# Nanobody variants against the acyl carrier protein of Paenibacillus

Target, acyl carrier protein from Paenibacillus (possibly one domain of it): MLLMDVKKELGEVLSNGLASTQIQEELHDDTSLLRDIGLDSVQLIELVVAIEQRFGVAVFDDDLSPDLFDKYDRLCNYILNKVNAR

Starting nanobody, numbered sequentially along the chain: EVQLLESGGGLVQPGGSLRLSCAASGRTISSLIMAWFRQAPGKERELVSEIFIAGFTSYADSVKGRFTISRDNSKNTLYLQMNSLKPEDTAVYYCNALLPPRVSGLEYWGQGTLVTVSS

A model of the two together, with the target as the first chain:
């Protein structure tokens, strides 16, 4: 799986979770899910679950930090690394 | 429309503590990115601390370990607990609220509260 595939798939996950916004056009490598998108705690938990289901990976609690969600590219690389380590 | 009112500033000796409050109205703070900024005389306004909608917090390096940001959703109030205060913390402290850019990007500021750390 390529990084660009992860970026596209995660964009679809976010678009679905936020109820059909044009969110994918706002998702750049530097986009903060915490500041620019403004996810609340429920949305963040739902996002983690959706990532696990869509990509077939486990997101460990120890990895959940503000740094992980502060840049879209960082979250996508985290997912890519998890997918490649399966 | 969001209105922000800071309080709790004052004169304190080095090593002392103060707790700043920011009462918000017009929106629940649970839907806002909330922050404290400060501006010392002759300097640019700088970010001190931030609490995201998701509940994560961040701090400027100069205040890490000394300052704690928190919120009380039932009182619609943001706090800044400031411990181990230094003269360089002397500034007007401003409460800030931001609607995420995907919502509107509108930003709101309080009037500020003065903190003076002096012998």
């Amino acid at each position: 799986m390529l990084l660009m595939d992860v970026k596209k798939e995660l964009g679809e996950v976010l678009s679905n979770g936020l109820a059909s916004t044009q969110i994918q056009e706002e998702l750049h490598d530097d986009t903060s899910l915490l500041r620019d998108i403004g996810l609340d705690s429920v949305q963040l938990i739902e996002l983690v679950v959706a990532i696990e289901q869509r990509f077939g990976v486990a997101v460990f609690d120890d990895d959940l930090s503000p740094d992980l969600f502060d840049k879209y590219d960082r979250l996508c690389n985290y997912i890519l690394n998890k997918v490649n380590a399966r | 429309e969001v209105q922000l009112l800071e309080s709790g500033g004052g004169l304190v000796q080095p090593g002392g503590s103060l707790r700043l409050s920011c009462a918000a109205s017009g929106r629940t703070i649970s839907s806002l990115i909330m922050a404290w900024f400060r501006q010392a005389p002759g300097k640019e306004r700088e970010l001190v601390s931030e609490i995201f909608i998701a509940g994560f917090t961040s701090y400027a390096d100069s205040v890490k370990g000394r300052f704690t940001i928190s919120r009380d959703n039932s009182k619609n109030t943001l706090y800044l607990q400031m411990n181990s205060l230094k003269p360089e913390d002397t500034a007007v402290y401003y409460c800030n609220a931001l609607l995420p850019p995907r919502v509107s990007g509108l930003e709101y500021w309080g009037q500020g509260t003065l903190v003076t750390v002096s012998s």

The structures and binding effects described here are all computed predictions, not laboratory measurements.

## CDR2 against the target's 34–40 loop and Pro66

The first variant carried the change A54R, and the modelled interaction got much weaker. Ala54 sits in CDR2. In the parent sequence its backbone hydrogen-bonded to the backbone of the target's Leu39, and its small side chain lay against the target's Asp40. With arginine, the model could not settle on a reliable placement, so no new contacts can be read. Arginine's positive charge might seem welcome beside Asp40, but its bulk was probably too much for a spot filled by alanine. The parent sequence stayed as it was.

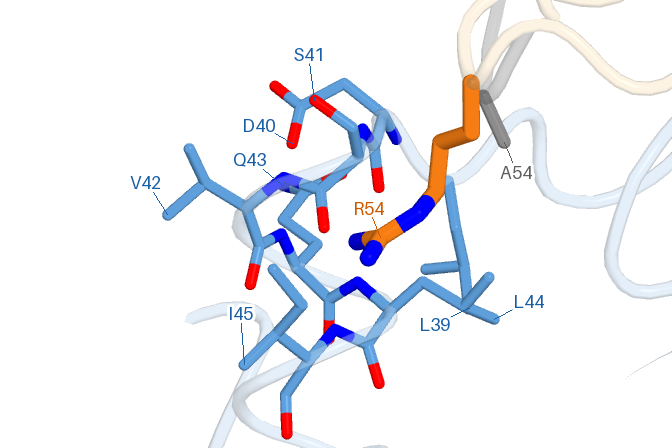
Close-up of A54R laid onto the earlier pose, with the old side chain gray, the new one orange, and the target's Leu39, Asp40, Ser41, Val42, Gln43, Leu44 and Ile45 blue. These views use one predicted model apiece and draw its polar contacts as dashes; the description keeps to bonds found in a majority of the models.

Next came F52D, also in CDR2. The modelled interaction again got much weaker, and the change was dropped. Phe52 had rested on the target's Leu34 and Arg35, covering both with its aromatic ring. The aspartate variant gave no trustworthy pose. A negative charge could in principle attract Arg35, but aspartate is small and polar, and it probably could not replace the broad greasy surface that Leu34 had been facing.

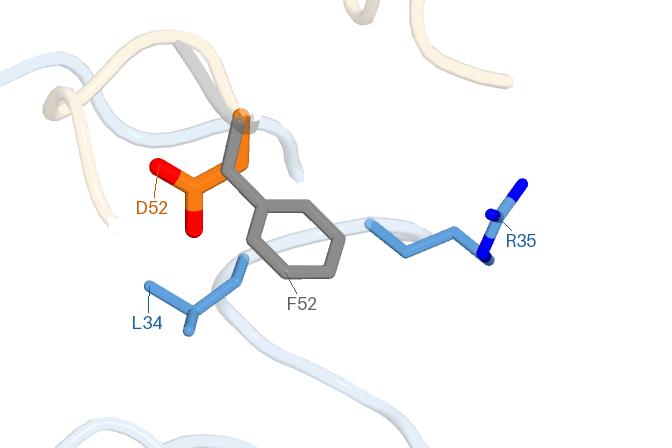
Close-up of F52D laid onto the earlier pose, with the target's Leu34 and Arg35.

With F56Y, the modelled interaction held level. Phe56, near the end of CDR2, packed against the target's Leu34, Leu44, Ser65 and Pro66. Tyrosine kept all four contacts and added one with the target's Phe69. Since the two side chains differ only by a hydroxyl group, the likely reading is that the ring does most of the work and the extra polar group is tolerated. The change was not carried forward.

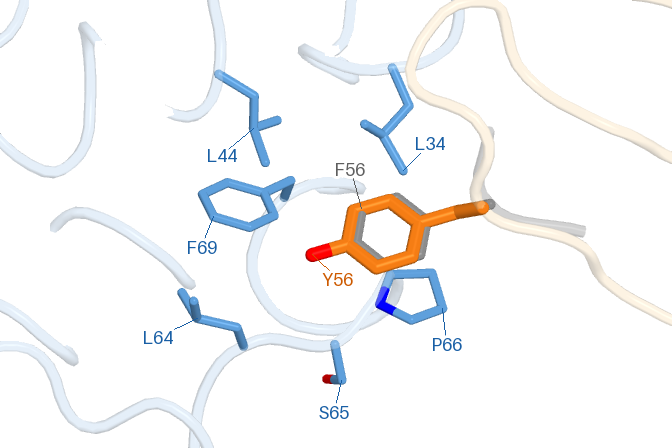
Close-up of F56Y, with the target's Leu34, Leu44, Leu64, Ser65, Pro66 and Phe69.

## CDR3 around the target's Asp36, Ile37 and Gly38

The variant P100L moved attention to CDR3, and its modelled interaction was much weaker. Pro100 had packed against the target's Ile37 and Gly38. Leucine is just as greasy, yet the model found no dependable pose for it. Proline's ring stiffens the backbone, and losing that restraint may have mattered more than keeping a hydrophobic side chain. The parent sequence kept its proline.

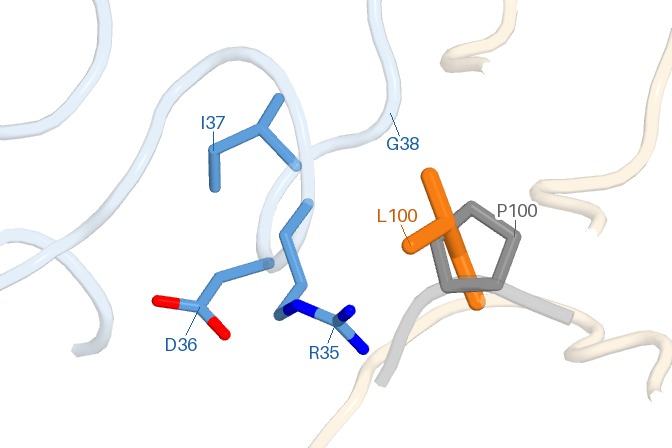
Close-up of P100L laid onto the earlier pose, with the target's Arg35, Asp36, Ile37 and Gly38.

P100H changed the same residue, and the modelled interaction was once more much weaker. The parent sequence's packing on the target's Ile37 and Gly38 had no readable replacement, because the histidine variant did not yield a reliable pose. Histidine brings a polar ring but not proline's stiffening effect, so the same explanation may apply. This change was set aside too.

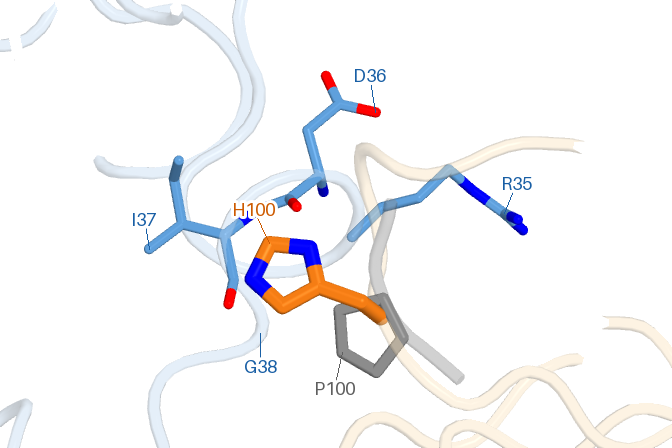
Close-up of P100H laid onto the earlier pose, with the target's Arg35, Asp36, Ile37 and Gly38.

P100V put a compact, greasy side chain at this position. The modelled interaction got much weaker here as well, and the change was not kept. Valine is closer to proline in size than leucine or histidine is, but the model still could not place it with confidence against the target's Ile37 and Gly38. That fits the idea that proline's rigidity counts here, though the contacts cannot prove it.

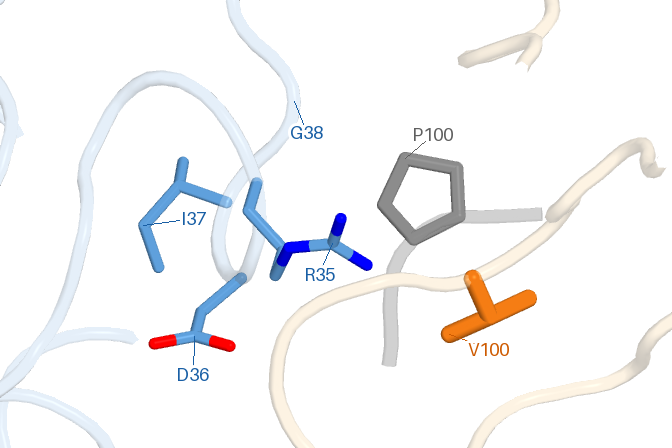
Close-up of P100V laid onto the earlier pose, with the target's Arg35, Asp36, Ile37 and Gly38.

In R102Y, two residues further along CDR3, the modelled interaction got stronger, and the change was carried forward. Arg102 had packed on the target's Ile23 and Ile37, its side chain had hydrogen-bonded to the backbone of Ile37, and its own backbone had paired with that of the target's Asp36. Tyrosine kept the packing and the backbone pairing. It gave up the side-chain bond to Ile37 and formed one with the target's Ser20. An aromatic ring probably suits the two isoleucines better than a charged chain does.

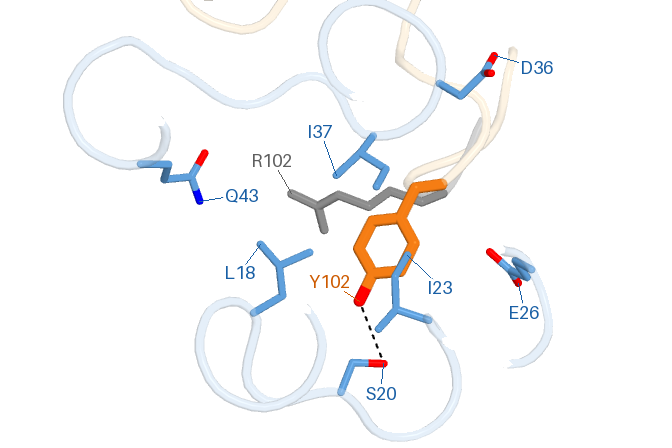
Close-up of R102Y, with the target's Leu18, Ser20, Ile23, Glu26, Asp36, Ile37 and Gln43.

V103R was then made in the parent sequence that now carried Tyr102, and the modelled interaction was essentially unchanged. Val103 had no lasting contact with the target, and neither did the arginine that replaced it. A long charged side chain found no stable partner here, which fits a position at the margin of the interface. The parent sequence kept Val103.

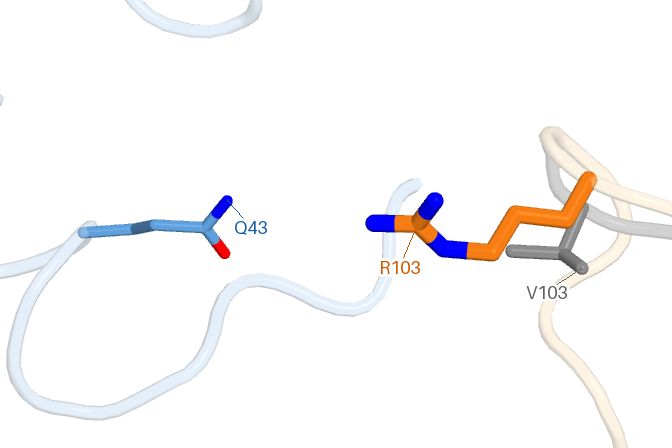
Close-up of V103R, with the target's Gln43.

## Around the rim: CDR2, CDR3 and CDR1

For I53S, in CDR2, the modelled interaction got weaker, though not as drastically as with the changes at positions 52 and 54. Ile53 had packed on the target's Gly38, Leu39 and Asp40, and serine kept only Asp40. Nearby, Ala54 lost its packing on Asp40 while its backbone gained a hydrogen bond to the target's Ser41, and Tyr102 lost its bond to Ser20. Serine is small and polar, so it probably covered too little of this stretch. Ile53 was retained.

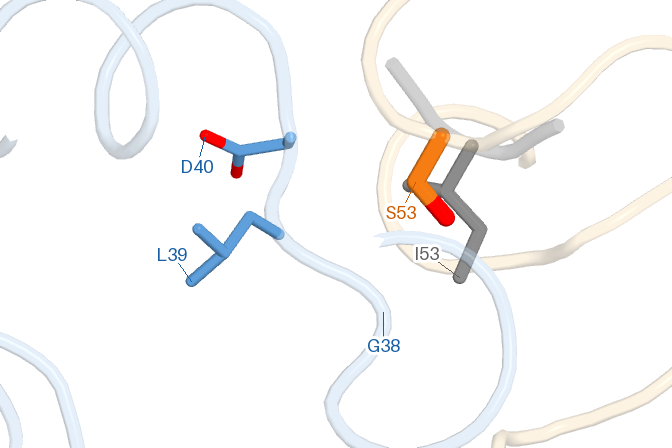
Close-up of I53S, with the target's Gly38, Leu39 and Asp40.

E107D altered a residue near the end of CDR3, and the modelled interaction stayed about the same. Neither the original glutamate nor the aspartate had a stable contact with the target. The two carry the same charge and differ only slightly in length, so a neutral result is unsurprising. The change was not carried forward.

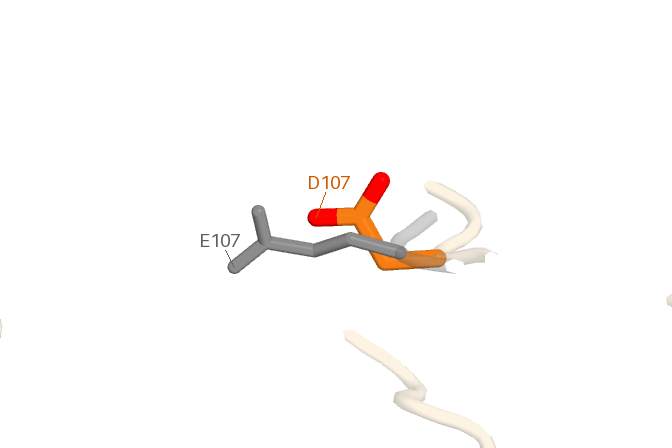
Close-up of E107D, with no target residue close enough to be drawn.

I33Q brought in CDR1, and the modelled interaction became much weaker. Ile33 had packed on the target's Arg35. Glutamine made only marginal contact with Arg35 and the neighbouring Leu34, and Phe56 in CDR2 lost its contact with the target's Ser65. Glutamine is similar in length but polar, so the likely cost was the loss of a greasy surface against Arg35. The parent sequence kept Ile33.

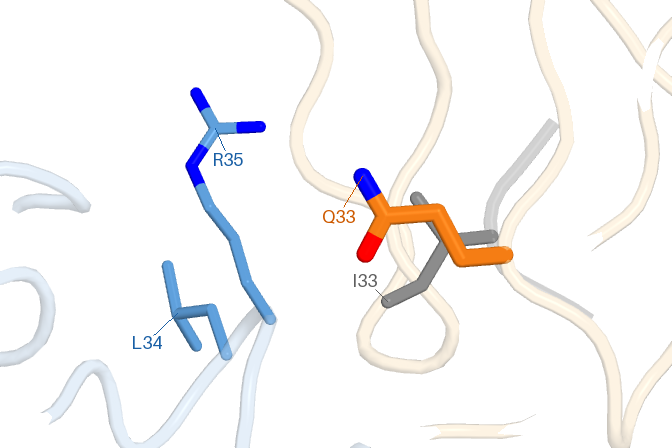
Close-up of I33Q, with the target's Leu34 and Arg35.

P100Y returned to the first of the two CDR3 prolines, this time with a large aromatic side chain. The modelled interaction got much weaker, and the change was rejected. No reliable pose emerged to show what tyrosine might do near the target's Ile37 and Gly38, where Pro100 had packed. Leucine, histidine, valine and tyrosine differ in size and polarity, but all lack proline's backbone-stiffening ring, which remains the simplest explanation.

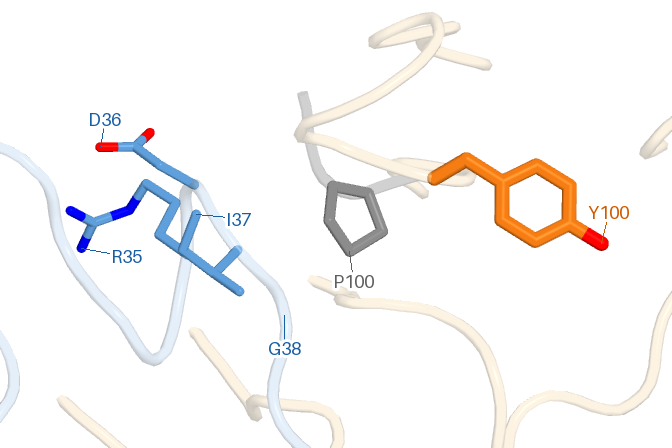
Close-up of P100Y, with the target's Arg35, Asp36, Ile37 and Gly38.

## CDR2 positions 52, 54 and 56

F52I replaced the aromatic ring with a branched aliphatic chain, and the modelled interaction was much weaker. Phe52 still packed on the target's Leu34 and Arg35 in the parent sequence, whereas the isoleucine variant had no confident placement. Isoleucine is hydrophobic, so greasiness alone does not seem to be enough. The larger, flat ring of phenylalanine may be what this site needs. Phe52 stayed.

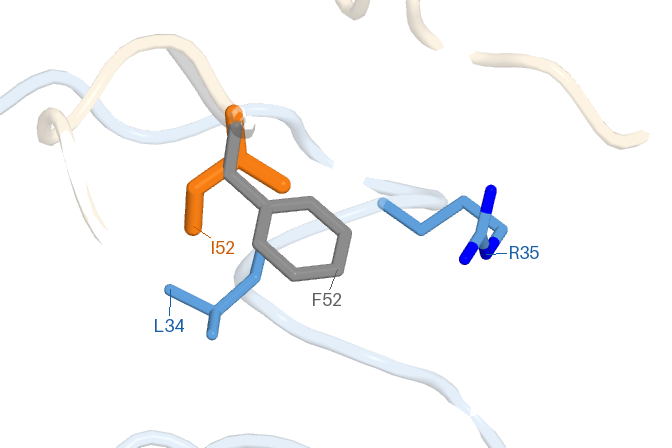
Close-up of F52I laid onto the earlier pose, with the target's Leu34 and Arg35.

In the variant A54H, the modelled interaction also got much weaker, and alanine was kept. The backbone pairing with the target's Leu39 and the light packing on Asp40 could not be traced in the new variant, since its pose was not reliable. Histidine is smaller than arginine but still far bulkier than alanine, so crowding is again the plausible cause.

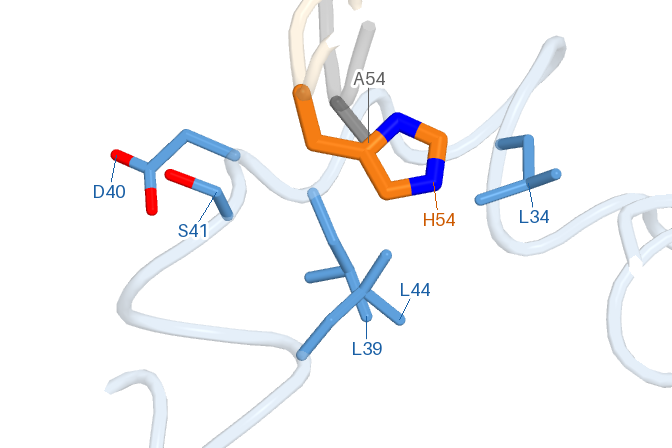
Close-up of A54H, with the target's Leu34, Leu39, Asp40, Ser41 and Leu44.

F56N gave a much weaker modelled interaction and was not carried forward. Phe56 had been packing on the target's Leu34, Leu44, Ser65 and Pro66, a mostly greasy set of neighbours. Asparagine is small and polar, and the model could not position it dependably. It probably offered too little hydrophobic surface for this pocket, where tyrosine had kept its ring and held level.

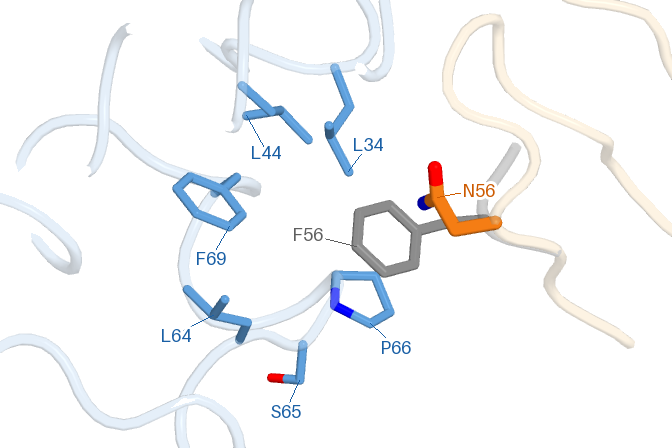
Close-up of F56N laid onto the earlier pose, with the target's Leu34, Leu44, Leu64, Ser65, Pro66 and Phe69.

## CDR3 beside the target's Asp36, and CDR2 position 56

With P101R, the modelled interaction got stronger, and arginine entered the parent sequence. Pro101 had only packed on the target's Asp36. Arg101 kept that contact, added a salt bridge to Asp36, and formed backbone hydrogen bonds with Arg35 and Asp36. Tyr102 shifted partners, leaving Ser20 and Ile23 while its side chain bonded to Thr31 and to the backbone of Glu26. Phe56 gained packing on Phe69. The pairing of opposite charges at Asp36 is the most likely source of the gain.

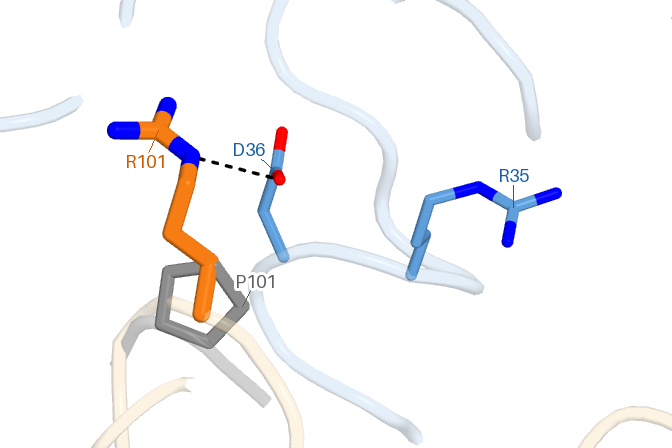
Close-up of P101R, with the target's Arg35 and Asp36.

F56L was tested next to these new contacts. The modelled interaction got stronger again, and leucine was carried forward. It kept the packing on the target's Leu34, Leu44, Pro66 and Phe69, losing only Ser65. Around it, Phe52 gained contact with Pro66 and Ala54 with Leu44, while Tyr102 gave up its bonds to Glu26 and Thr31 and packed on Glu25. A smaller greasy side chain may let its neighbours sit closer to the target.

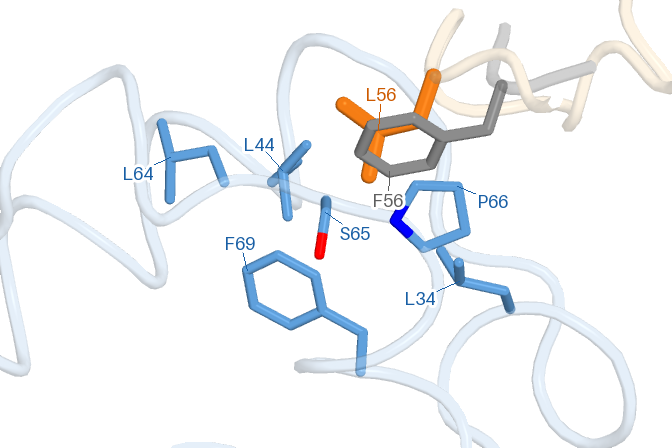
Close-up of F56L, with the target's Leu34, Leu44, Leu64, Ser65, Pro66 and Phe69.

The variant L56I exchanged one aliphatic side chain for another of equal size, and the modelled interaction got much weaker. Isoleucine kept the target's Leu34 and Pro66 but lost Leu44 and Phe69. Phe52 also lost Pro66, and Ala54 lost Leu44. Tyr102 regained hydrogen bonds to Thr31 and the backbone of Glu26, which evidently did not compensate. Isoleucine branches closer to the backbone, and that different shape may fit less well. Leu56 was kept.

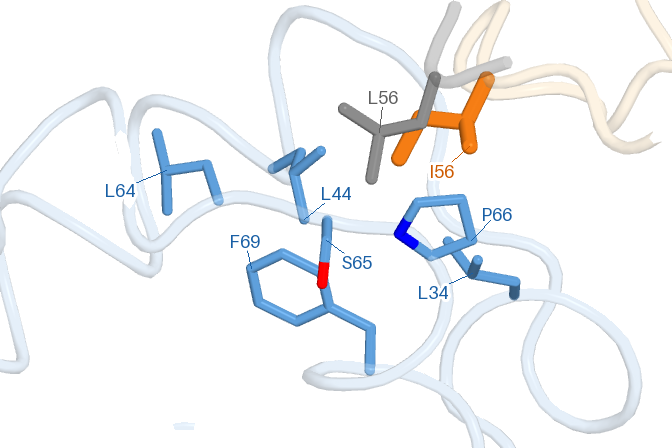
Close-up of L56I, with the target's Leu34, Leu44, Leu64, Ser65, Pro66 and Phe69.

F52E placed a negative charge at the centre of CDR2, and the modelled interaction was much weaker. In the parent sequence Phe52 now packed on the target's Leu34, Arg35 and Pro66. The glutamate variant had no reliable pose, so any attraction to Arg35 could not be seen. As with aspartate and isoleucine, the aromatic ring was lost, which probably explains the result. Phe52 remained.

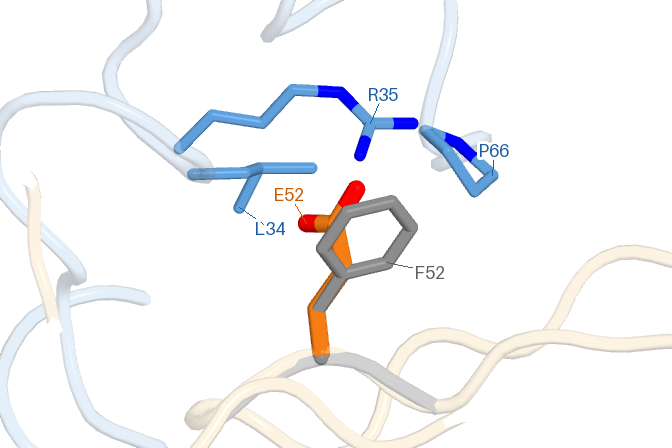
Close-up of F52E laid onto the earlier pose, with the target's Leu34, Arg35 and Pro66.

## The final sequence and what this target wants

The best design carried three changes from the start, R102Y, P101R and F56L, and its modelled interaction was much stronger than that of the starting nanobody: EVQLLESGGGLVQPGGSLRLSCAASGRTISSLIMAWFRQAPGKERELVSEIFIAGLTSYADSVKGRFTISRDNSKNTLYLQMNSLKPEDTAVYYCNALLPRYVSGLEYWGQGTLVTVSS

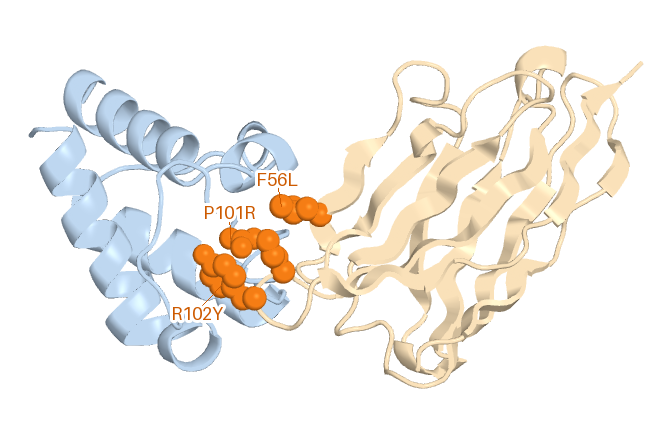
The whole final complex, with the target pale blue, the binder pale orange, and the side chains that differ from the start shown as orange spheres.

The predictions favor a binder that covers the target's loop from Leu34 to Asp40 and reaches across to Leu44, Pro66 and Phe69. In CDR2, position 52 calls for phenylalanine, since acidic residues and isoleucine all failed to hold a confident pose. Position 54 favors a small residue such as alanine, with arginine and histidine probably too bulky. Position 56 wants a greasy side chain of the right shape: leucine did best, phenylalanine and tyrosine were about equal, and isoleucine and asparagine did much worse. Isoleucine suits positions 33 and 53 better than the one polar replacement tried at each.

In CDR3, Pro100 looks hard to replace, as four quite different side chains all fared much worse. Its neighbour behaves differently: arginine at 101 is favored, probably for its charge pairing with the target's Asp36, though no other replacement was tested there. Tyrosine at 102 is preferred to arginine, but its polar partners changed from one parent sequence to the next, so its steadier packing and its backbone bond to Asp36 are the safer lesson. Glu50, which forms a salt bridge with the target's Arg35, was never varied, so its importance is only suggested by that contact.

Positions 103 and 107 touched nothing steadily, and the changes there made no real difference. The predictions therefore favor spending effort on the central contacts, and avoiding bulk at 54, polar side chains at 33, 53 and 56 that lack a greasy surface, and any loss of the ring at 52 or the proline at 100.